Fitting a minibinder to an ADF-H domain

How can a small helical protein cover an oily patch that is bordered by charges? That is the problem at this site on an ADF-H domain-containing protein from flowering plants (Mesangiospermae), where a helix displays valine, methionine and leucine among arginine, lysine and aspartate. All structures and binding effects here are model predictions, and experiments might show otherwise.

Target sequence: MANAASGMAVNDDCKLKFLELKAKRTYRFIIFKIDEKQKQVVVEKLGEPNLTYDDFSASLPTNECRYAIYDFDFVTEENCQKSKIIFIAWSPDTSRVRSKMLYASSKDRFKRELDGIQVELQATDPTEMGLDVIRGRAN

Starting minibinder, 63 residues: QNEFARNMIDAFYAEWEKYKNTGQAQELLREMQDLFFELLADQPEEIRRQGVRLWREFMRQIQ

In silico complex, binder last:
Amino acid sequence: MANAASGMAVNDDCKLKFLELKAKRTYRFIIFKIDEKQKQVVVEKLGEPNLTYDDFSASLPTNECRYAIYDFDFVTEENCQKSKIIFIAWSPDTSRVRSKMLYASSKDRFKRELDGIQVELQATDPTEMGLDVIRGRAN
Amino acid sequence: QNEFARNMIDAFYAEWEKYKNTGQAQELLREMQDLFFELLADQPEEIRRQGVRLWREFMRQIQ
């Protein structure tokens, strides 16, 4: 067994839902959580395409860590419609220390399952992932 | 190469820098150790041995 990838395993549904989002724009966002009992990352919530950034932000717990994908649509300075797939590592300061360590150490393995992430953000509160921050990283 | 243990140790350094001068420092170290060895236990013997060595180096460096 030479598969020594760090961190929690990744439930297959995580990649499947991400591929749906990428190929068909089926979801505005996907929220993932680590299930410590099953020792894997799982899909927690799927955001329908009509939901907004504020709906996404409200879906993140104030005292628990999560990973998330957000399908960010924007208009460039040249007036072109574009989109970017944003990965958010949500780690509020009020979350438990063990949770922070678990999500930090599992992040690289999880991201490797999600081919096509264009922007990555680390956020401890909503101001660190606000639309201005995302827009600045998306260019 | 032990990517598993190295990635965990890198994350631990980042969290240690945030909390090392707080009252949570000792709790943080305990949680880091418990998590590190909990996850290392499922790895092959060579990976576990390298992990123990990396953990000892981590502890030495943060003192």
């Amino acid at each position: 067994m030479a598969n020594a990838a760090s961190g929690m395993a990744v439930n297959d549904d995580c990649k499947l839902k991400f591929l749906e989002l990428k190929a068909k724009r089926t979801y505005r966002f996907i929220i993932f959580k680590i299930d410590e009992k099953q020792k894997q990352v799982v899909v927690e919530k799927l955001g329908e395409p009509n939901l907004t950034y504020d709906d996404f932000s409200a879906s993140l717990p104030t005292n628990e860590c999560r990973y998330a994908i957000y399908d960010f649509d924007f208009v460039t300075e040249e007036n072109c419609q574009k989109s970017k797939i944003i990965f958010i590592a949500w780690s509020p300061d009020t979350s438990r220390v063990r949770s922070k360590m678990l999500y930090a150490s599992s992040k690289d393995r999880f991201k490797r399952e999600l081919d096509g992430i264009q922007v990555e953000l680390q956020a401890t509160d909503p101001t660190e992932m606000g639309l201005d921050v995302i827009r600045g990283r998306a260019n | 190469q032990n990517e598993f243990a190295r990635n965990m140790i890198d994350a631990f350094y980042a969290e240690w820098e945030k909390y090392k001068n707080t009252g949570q420092a000792q709790e943080l170290l305990r949680e880091m150790q418990d998590l590190f060895f909990e996850l290392l236990a499922d790895q092959p013997e060579e990976i576990r041995r390298q992990g123990v060595r990396l953990w000892r180096e981590f502890m030495r460096q943060i003192q």

Each candidate is made from the running best and compared with it, beginning with the starting design.

Problem: Ala11, in the binder's first helix, only grazes target Met101 and Ala104. Is the Ala11Val variant a weaker or stronger partner for the target?

Solution: Stronger, the prediction says, and it becomes the running best. The pose shifts and Val11 rests against target Lys100. Binder Asn7 meets target Ala104 and hydrogen-bonds to its backbone, and binder Met8 reaches target Met101, while binder Leu28 eases off target Val97. A slightly larger nonpolar group probably seats the helix better.

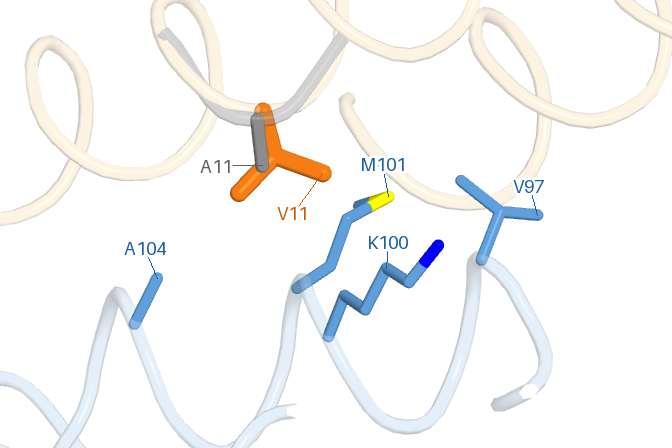
Ala11Val with the old binder laid onto the new pose, showing the old side chain in gray, the new in orange, and target Val97, Lys100, Met101 and Ala104 in blue. Only one of the repeated predictions is pictured each time, with dashes for its possible hydrogen bonds; the discussion ignores those that don't recur across predictions.

Problem: In the binder's second helix, Leu28 brushes target Val97, and Glu38 forms a salt bridge with target Arg98. What do Leu28Arg and Glu38Pro together do to binding?

Solution: They leave predicted binding about unchanged, and neither is kept. Neither new residue holds a contact with the target, and binder Glu15 no longer lies against target Lys100. The salt bridge to Arg98 seems dispensable, although the two edits could mask each other.

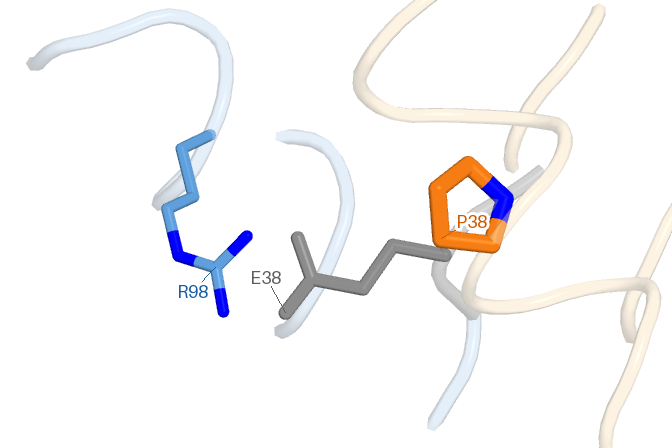
Glu38Pro, shown with target Arg98.

Problem: Binder Met32, also in the second helix, lightly touches target Val97, while Glu38 pairs with target Arg98. Does combining Met32Val with Glu38Arg weaken binding?

Solution: Yes, predicted binding falls sharply, and the running best stands. Val32 presses on target Val97 and Met101, and Arg38 puts a positive charge near target Arg98. Binder Val11 gains target Met101, but binder Glu15 loses its packing with target Lys100, and binder Lys18 its salt bridge with target Asp93. Charge repulsion, a branched valine unsettling the helix, or both may contribute; this candidate cannot separate them.

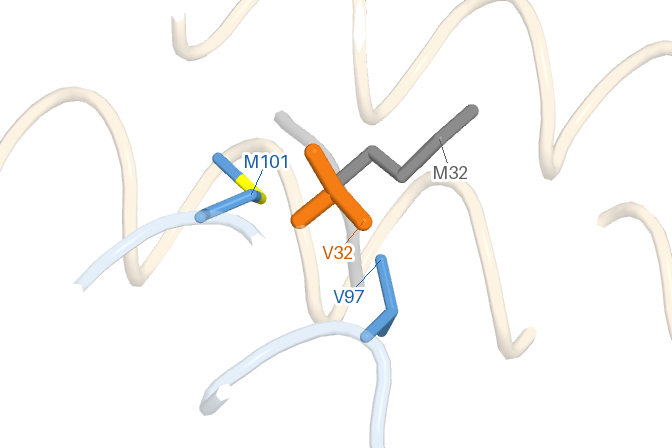
Met32Val, shown with target Val97 and Met101.

Problem: Binder Val11 lies against target Lys100. How does Val11Asn look for binding?

Solution: Very poor; predicted binding deteriorates greatly, so valine stays. The binder can no longer be placed reliably on the target, which leaves no new contacts to describe. A likely reason is that burying an amide costs hydrogen bonds to water, which nearby nonpolar groups cannot replace.

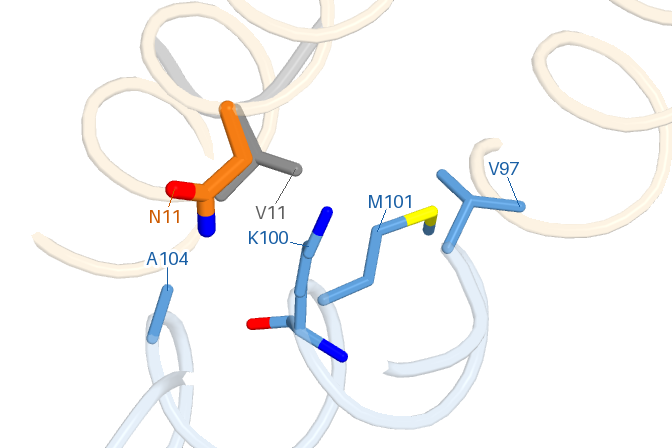
Val11Asn laid onto the earlier design's pose, with target Val97, Lys100, Met101 and Ala104.

Problem: Gln1, in the binder's opening loop, skims target Asp108 and Arg112. Is the Gln1Trp variant a weaker or stronger partner?

Solution: Weaker in the model, and the edit is dropped. The pose shifts, with Trp1 only brushing target Ser6 and Gly7. Binder Glu3 gains a salt bridge to target Arg112, and binder Val11 meets target Met101 and Ala104. However, binder Asn7 loses its packing and backbone hydrogen bond with Ala104, and binder Met8 leaves Met101. Those losses apparently outweigh the gains.

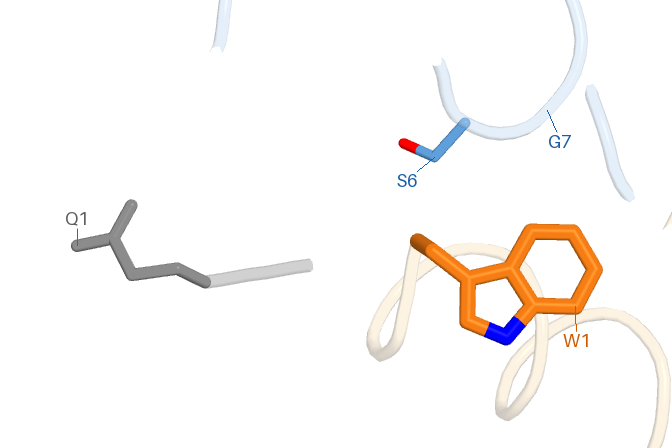
Gln1Trp with the old binder laid onto the new pose, beside target Ser6 and Gly7.

Problem: In the binder's second helix, Leu35 sits against target Arg98 and Met101, and Glu38 pairs with that arginine. What do Leu35Tyr and Glu38Asn do to binding?

Solution: They severely impair modelled binding and are discarded. The binder takes a different pose, in which Tyr35 hydrogen-bonds to the backbone of target Ser6 and contacts Ser6, Arg98, Met101 and Leu102. Asn38 has no lasting partner. The tyrosine may be too bulky for the earlier arrangement, though its effect is not isolated.

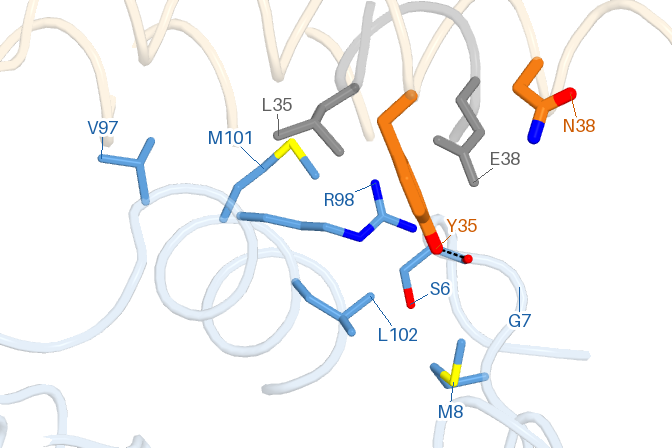
Leu35Tyr and Glu38Asn, shown with target Ser6, Gly7, Met8, Val97, Arg98, Met101 and Leu102.

Problem: Glu3, in the binder's opening loop, makes glancing contact with target Asp108. Does Glu3Leu weaken binding?

Solution: No, it is predicted to strengthen it, and Leu3 joins the running best. The leucine also just grazes Asp108, so the contacts do not explain the gain. Removing a negative charge near the aspartate is one possible cause.

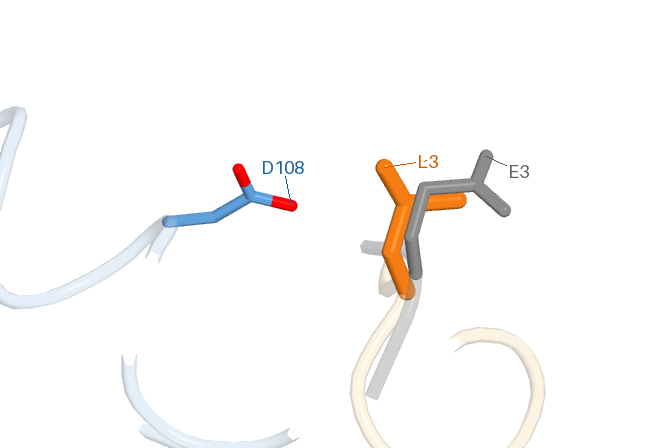
Glu3Leu, shown with target Asp108.

Problem: Phe12, in the binder's first helix, leans on target Met101. How does Phe12Met look for binding?

Solution: Promising: computed binding improves, and the edit is carried forward. Met12 keeps the contact with Met101, binder Val11 and Phe36 now join it there, and binder Leu3 settles against target Asp108. A flexible chain in place of a rigid ring may let its neighbors close around the target's methionine.

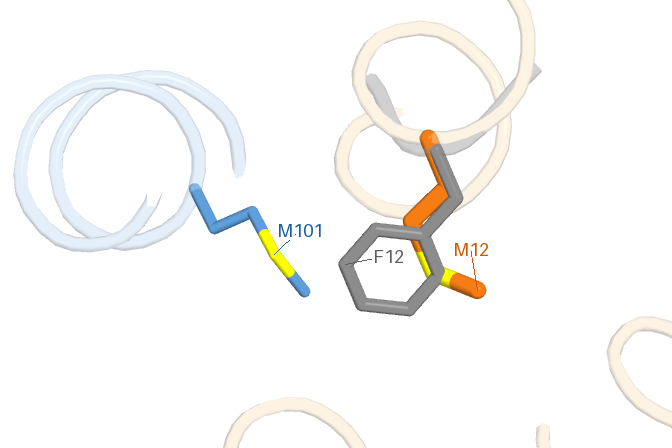
Phe12Met, shown with target Met101.

Problem: Glu27, in the binder's second helix, has no persistent contact with the target. Is the Glu27Ala variant a weaker or stronger partner?

Solution: Apparently neither, by prediction, so the running best is unchanged. Ala27 does not engage the target either, which probably explains why losing the charge matters so little.

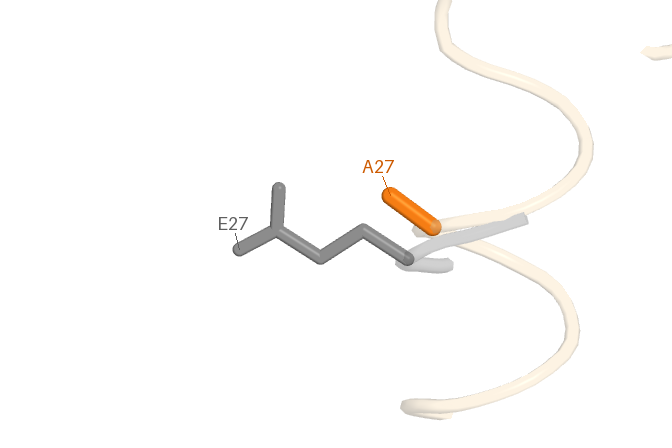
Glu27Ala, with no target residue close enough to be drawn.

Problem: Binder Glu38 still forms its salt bridge with target Arg98. What does Glu38Val alone do to binding?

Solution: It leaves expected binding much the same and is not adopted. Val38 makes no stable contact, while binder Leu28 comes to rest on target Val97. The ion pair may be worth little because water solvates the separated charges about as well.

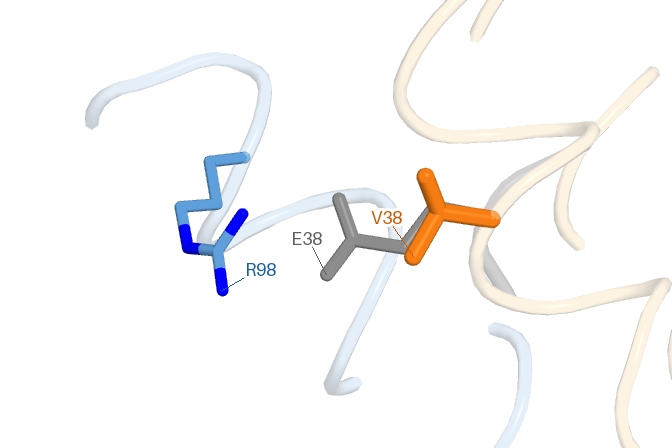
Glu38Val, shown with target Arg98.

Problem: Glu38Lys reverses the charge of the same binder residue, the partner of target Arg98. Does it weaken binding?

Solution: No, modelled binding looks unaffected, and Glu38 remains. Lys38 lies near the similarly charged arginine, and binder Leu28 again meets target Val97. A flexible lysine can presumably keep its charge in water. This suggests that charge reversal alone does not explain the earlier result for Met32Val with Glu38Arg, although both the side chain and the background differ.

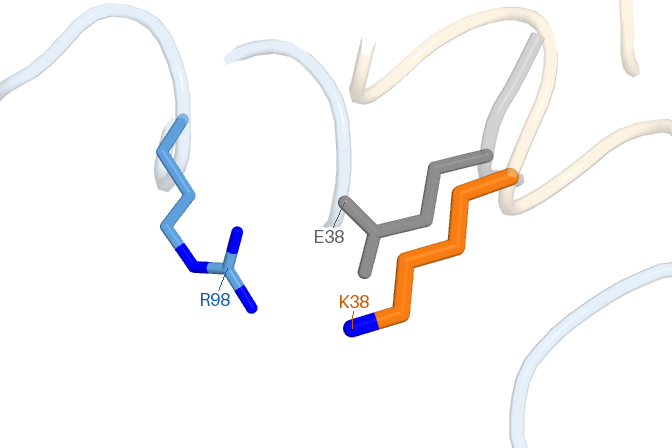
Glu38Lys, shown with target Arg98.

Problem: Glu15, in the binder's first helix, lies along target Lys100 and forms a salt bridge with it. How does Glu15Lys look for binding?

Solution: Unremarkable, with predicted binding about level, so the edit is set aside. Lys15 still lies along Lys100, without the salt bridge. Binder Lys18 is no longer close to that target lysine's like charge, and binder Met32 loses its contact with target Val97. Packing by a long side chain may matter more here than its charge.

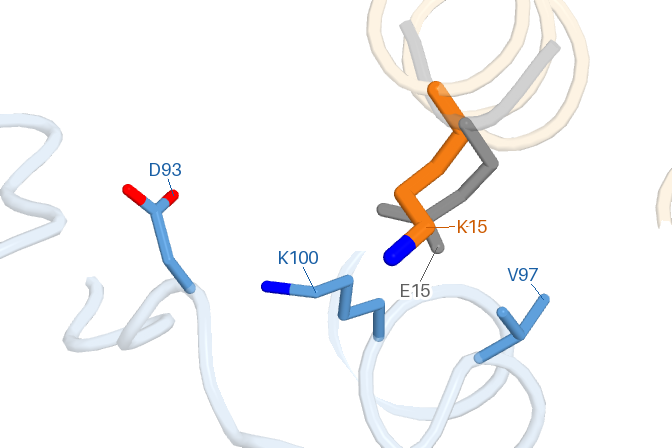
Glu15Lys, shown with target Asp93, Val97 and Lys100.

Problem: Binder Glu15 thus retains its packing and salt bridge with target Lys100. Is the Glu15Ala variant a weaker or stronger partner?

Solution: Weaker, it appears from the model, and Glu15 stays. Ala15 merely brushes target Val97, and binder Asn7 loses a hydrogen bond to target Asp108. Binder Leu28 gains Val97, and binder Lys18 is again clear of Lys100. Since lysine is tolerated at position 15 and alanine is costly, the likely need is enough length to reach Lys100.

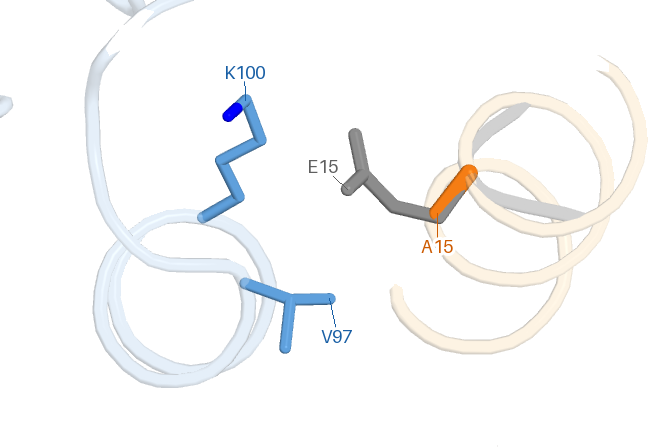
Glu15Ala, shown with target Val97 and Lys100.

Problem: Binder Val11 now nestles against target Lys100 and Met101. What does Val11Phe do to binding?

Solution: It impairs predicted binding, and valine is retained. Phe11 touches both residues and adds target Val97, while binder Lys18 no longer sits near Lys100. However, binder Asn7 loses its packing and backbone hydrogen bond with target Ala104. The ring may prop the helix away from the target. Given the alanine and asparagine results, this position seems to suit a modest nonpolar group.

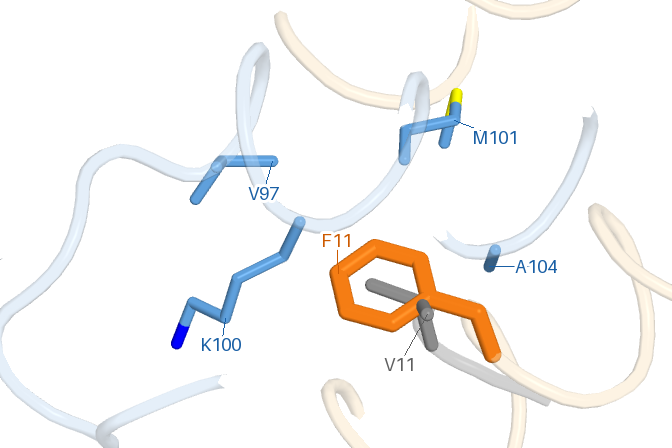
Val11Phe, shown with target Val97, Lys100, Met101 and Ala104.

Problem: In the binder's second helix, Glu31 rests on target Val97, and Leu35 on target Arg98 and Met101. Does combining Glu31His with Leu35Ile weaken binding?

Solution: No, computed binding strengthens, and both edits enter the running best. His31 has no regular target partner, while Ile35 spans Val97, Arg98 and Met101. Binder Gln43 trades a hydrogen bond with target Ser6 for one to the backbone of target Gly7. Isoleucine may cover Val97 more suitably than a charged glutamate does, but neither edit can be credited alone.

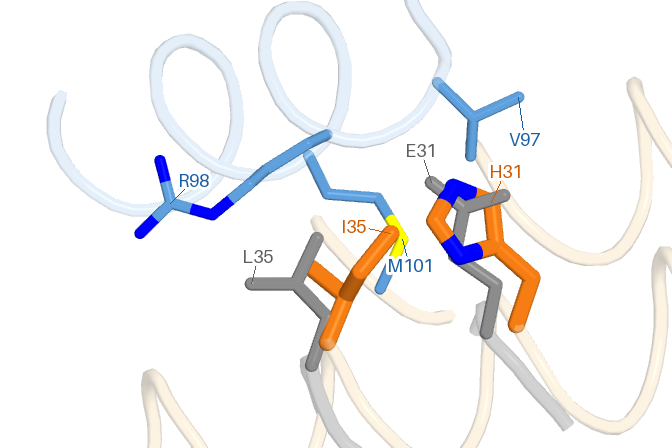
Leu35Ile and Glu31His, shown with target Val97, Arg98 and Met101.

Problem: Neither Glu27 nor Asp42 in the binder's second helix now engages the target, although Asp42 pairs with target Lys39 in the starting design. How do Glu27Ala and Asp42Pro look for binding?

Solution: Neutral in the prediction, and neither is carried forward. Both new residues also lack lasting target contacts. Proline often disrupts helices, but is probably tolerated here because this helix is ending.

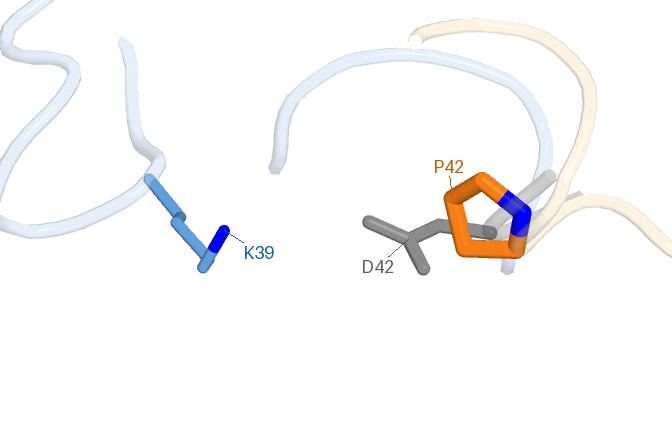
Asp42Pro, shown with target Lys39.

Problem: Leu39, in the binder's second helix, contacts target Met101 and Leu102. Is the Leu39Phe variant a weaker or stronger partner?

Solution: Neither, as modelled, so leucine stays. Phe39 keeps both contacts and adds target Arg98. Binder His31 reaches target Val97, but binder Gln43 loses its hydrogen bond to target Gly7. The gains and the loss may roughly cancel.

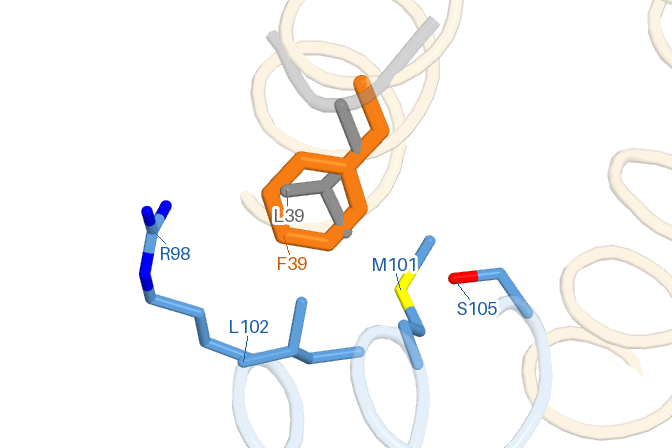
Leu39Phe, shown with target Arg98, Met101, Leu102 and Ser105.

The best design overall carries Glu3Leu, Ala11Val, Phe12Met, Glu31His and Leu35Ile. It is predicted to bind far better than the starting design, and its interface is modelled with confidence.

Final sequence: QNLFARNMIDVMYAEWEKYKNTGQAQELLRHMQDIFFELLADQPEEIRRQGVRLWREFMRQIQ

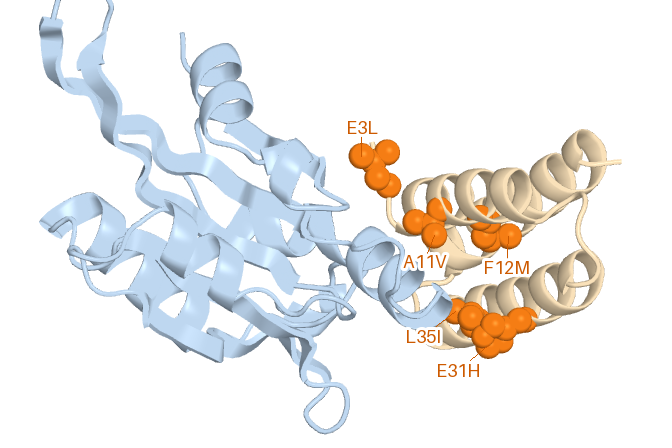
The whole final complex, with the target pale blue, the binder pale orange and the side chains that differ from the start as orange spheres.

What does this target want from a binder? The predictions favor a nonpolar enclosure for target Met101, built from binder Met8, Val11, Met12, Met32, Ile35, Phe36 and Leu39 and extending over target Val97 and Leu102. Binder position 11 does best with compact valine, and position 12 prefers flexible methionine to phenylalanine. Position 39 accepts leucine or phenylalanine, and Ile35 is favored in company with His31.

Around that core, the predictions favor leucine over glutamate at binder position 3, near target Asp108, and a long side chain of either charge at position 15, along target Lys100. Binder Phe4 and Gln43 hold the target loop at Ser6 and Gly7. The hydrogen bonds from binder Asn7 to target Ala104 and Asp108 look worth preserving, since several poorer candidates lose one or the other. Binder positions 27, 38 and 42 appear permissive.

The binder changes to avoid, on these predictions, are a polar, tiny or bulky residue at 11, alanine at 15, tryptophan at 1, and the pairings of Met32Val with Glu38Arg and Leu35Tyr with Glu38Asn. Added contacts seem to help only when the rest of the interface stays well seated.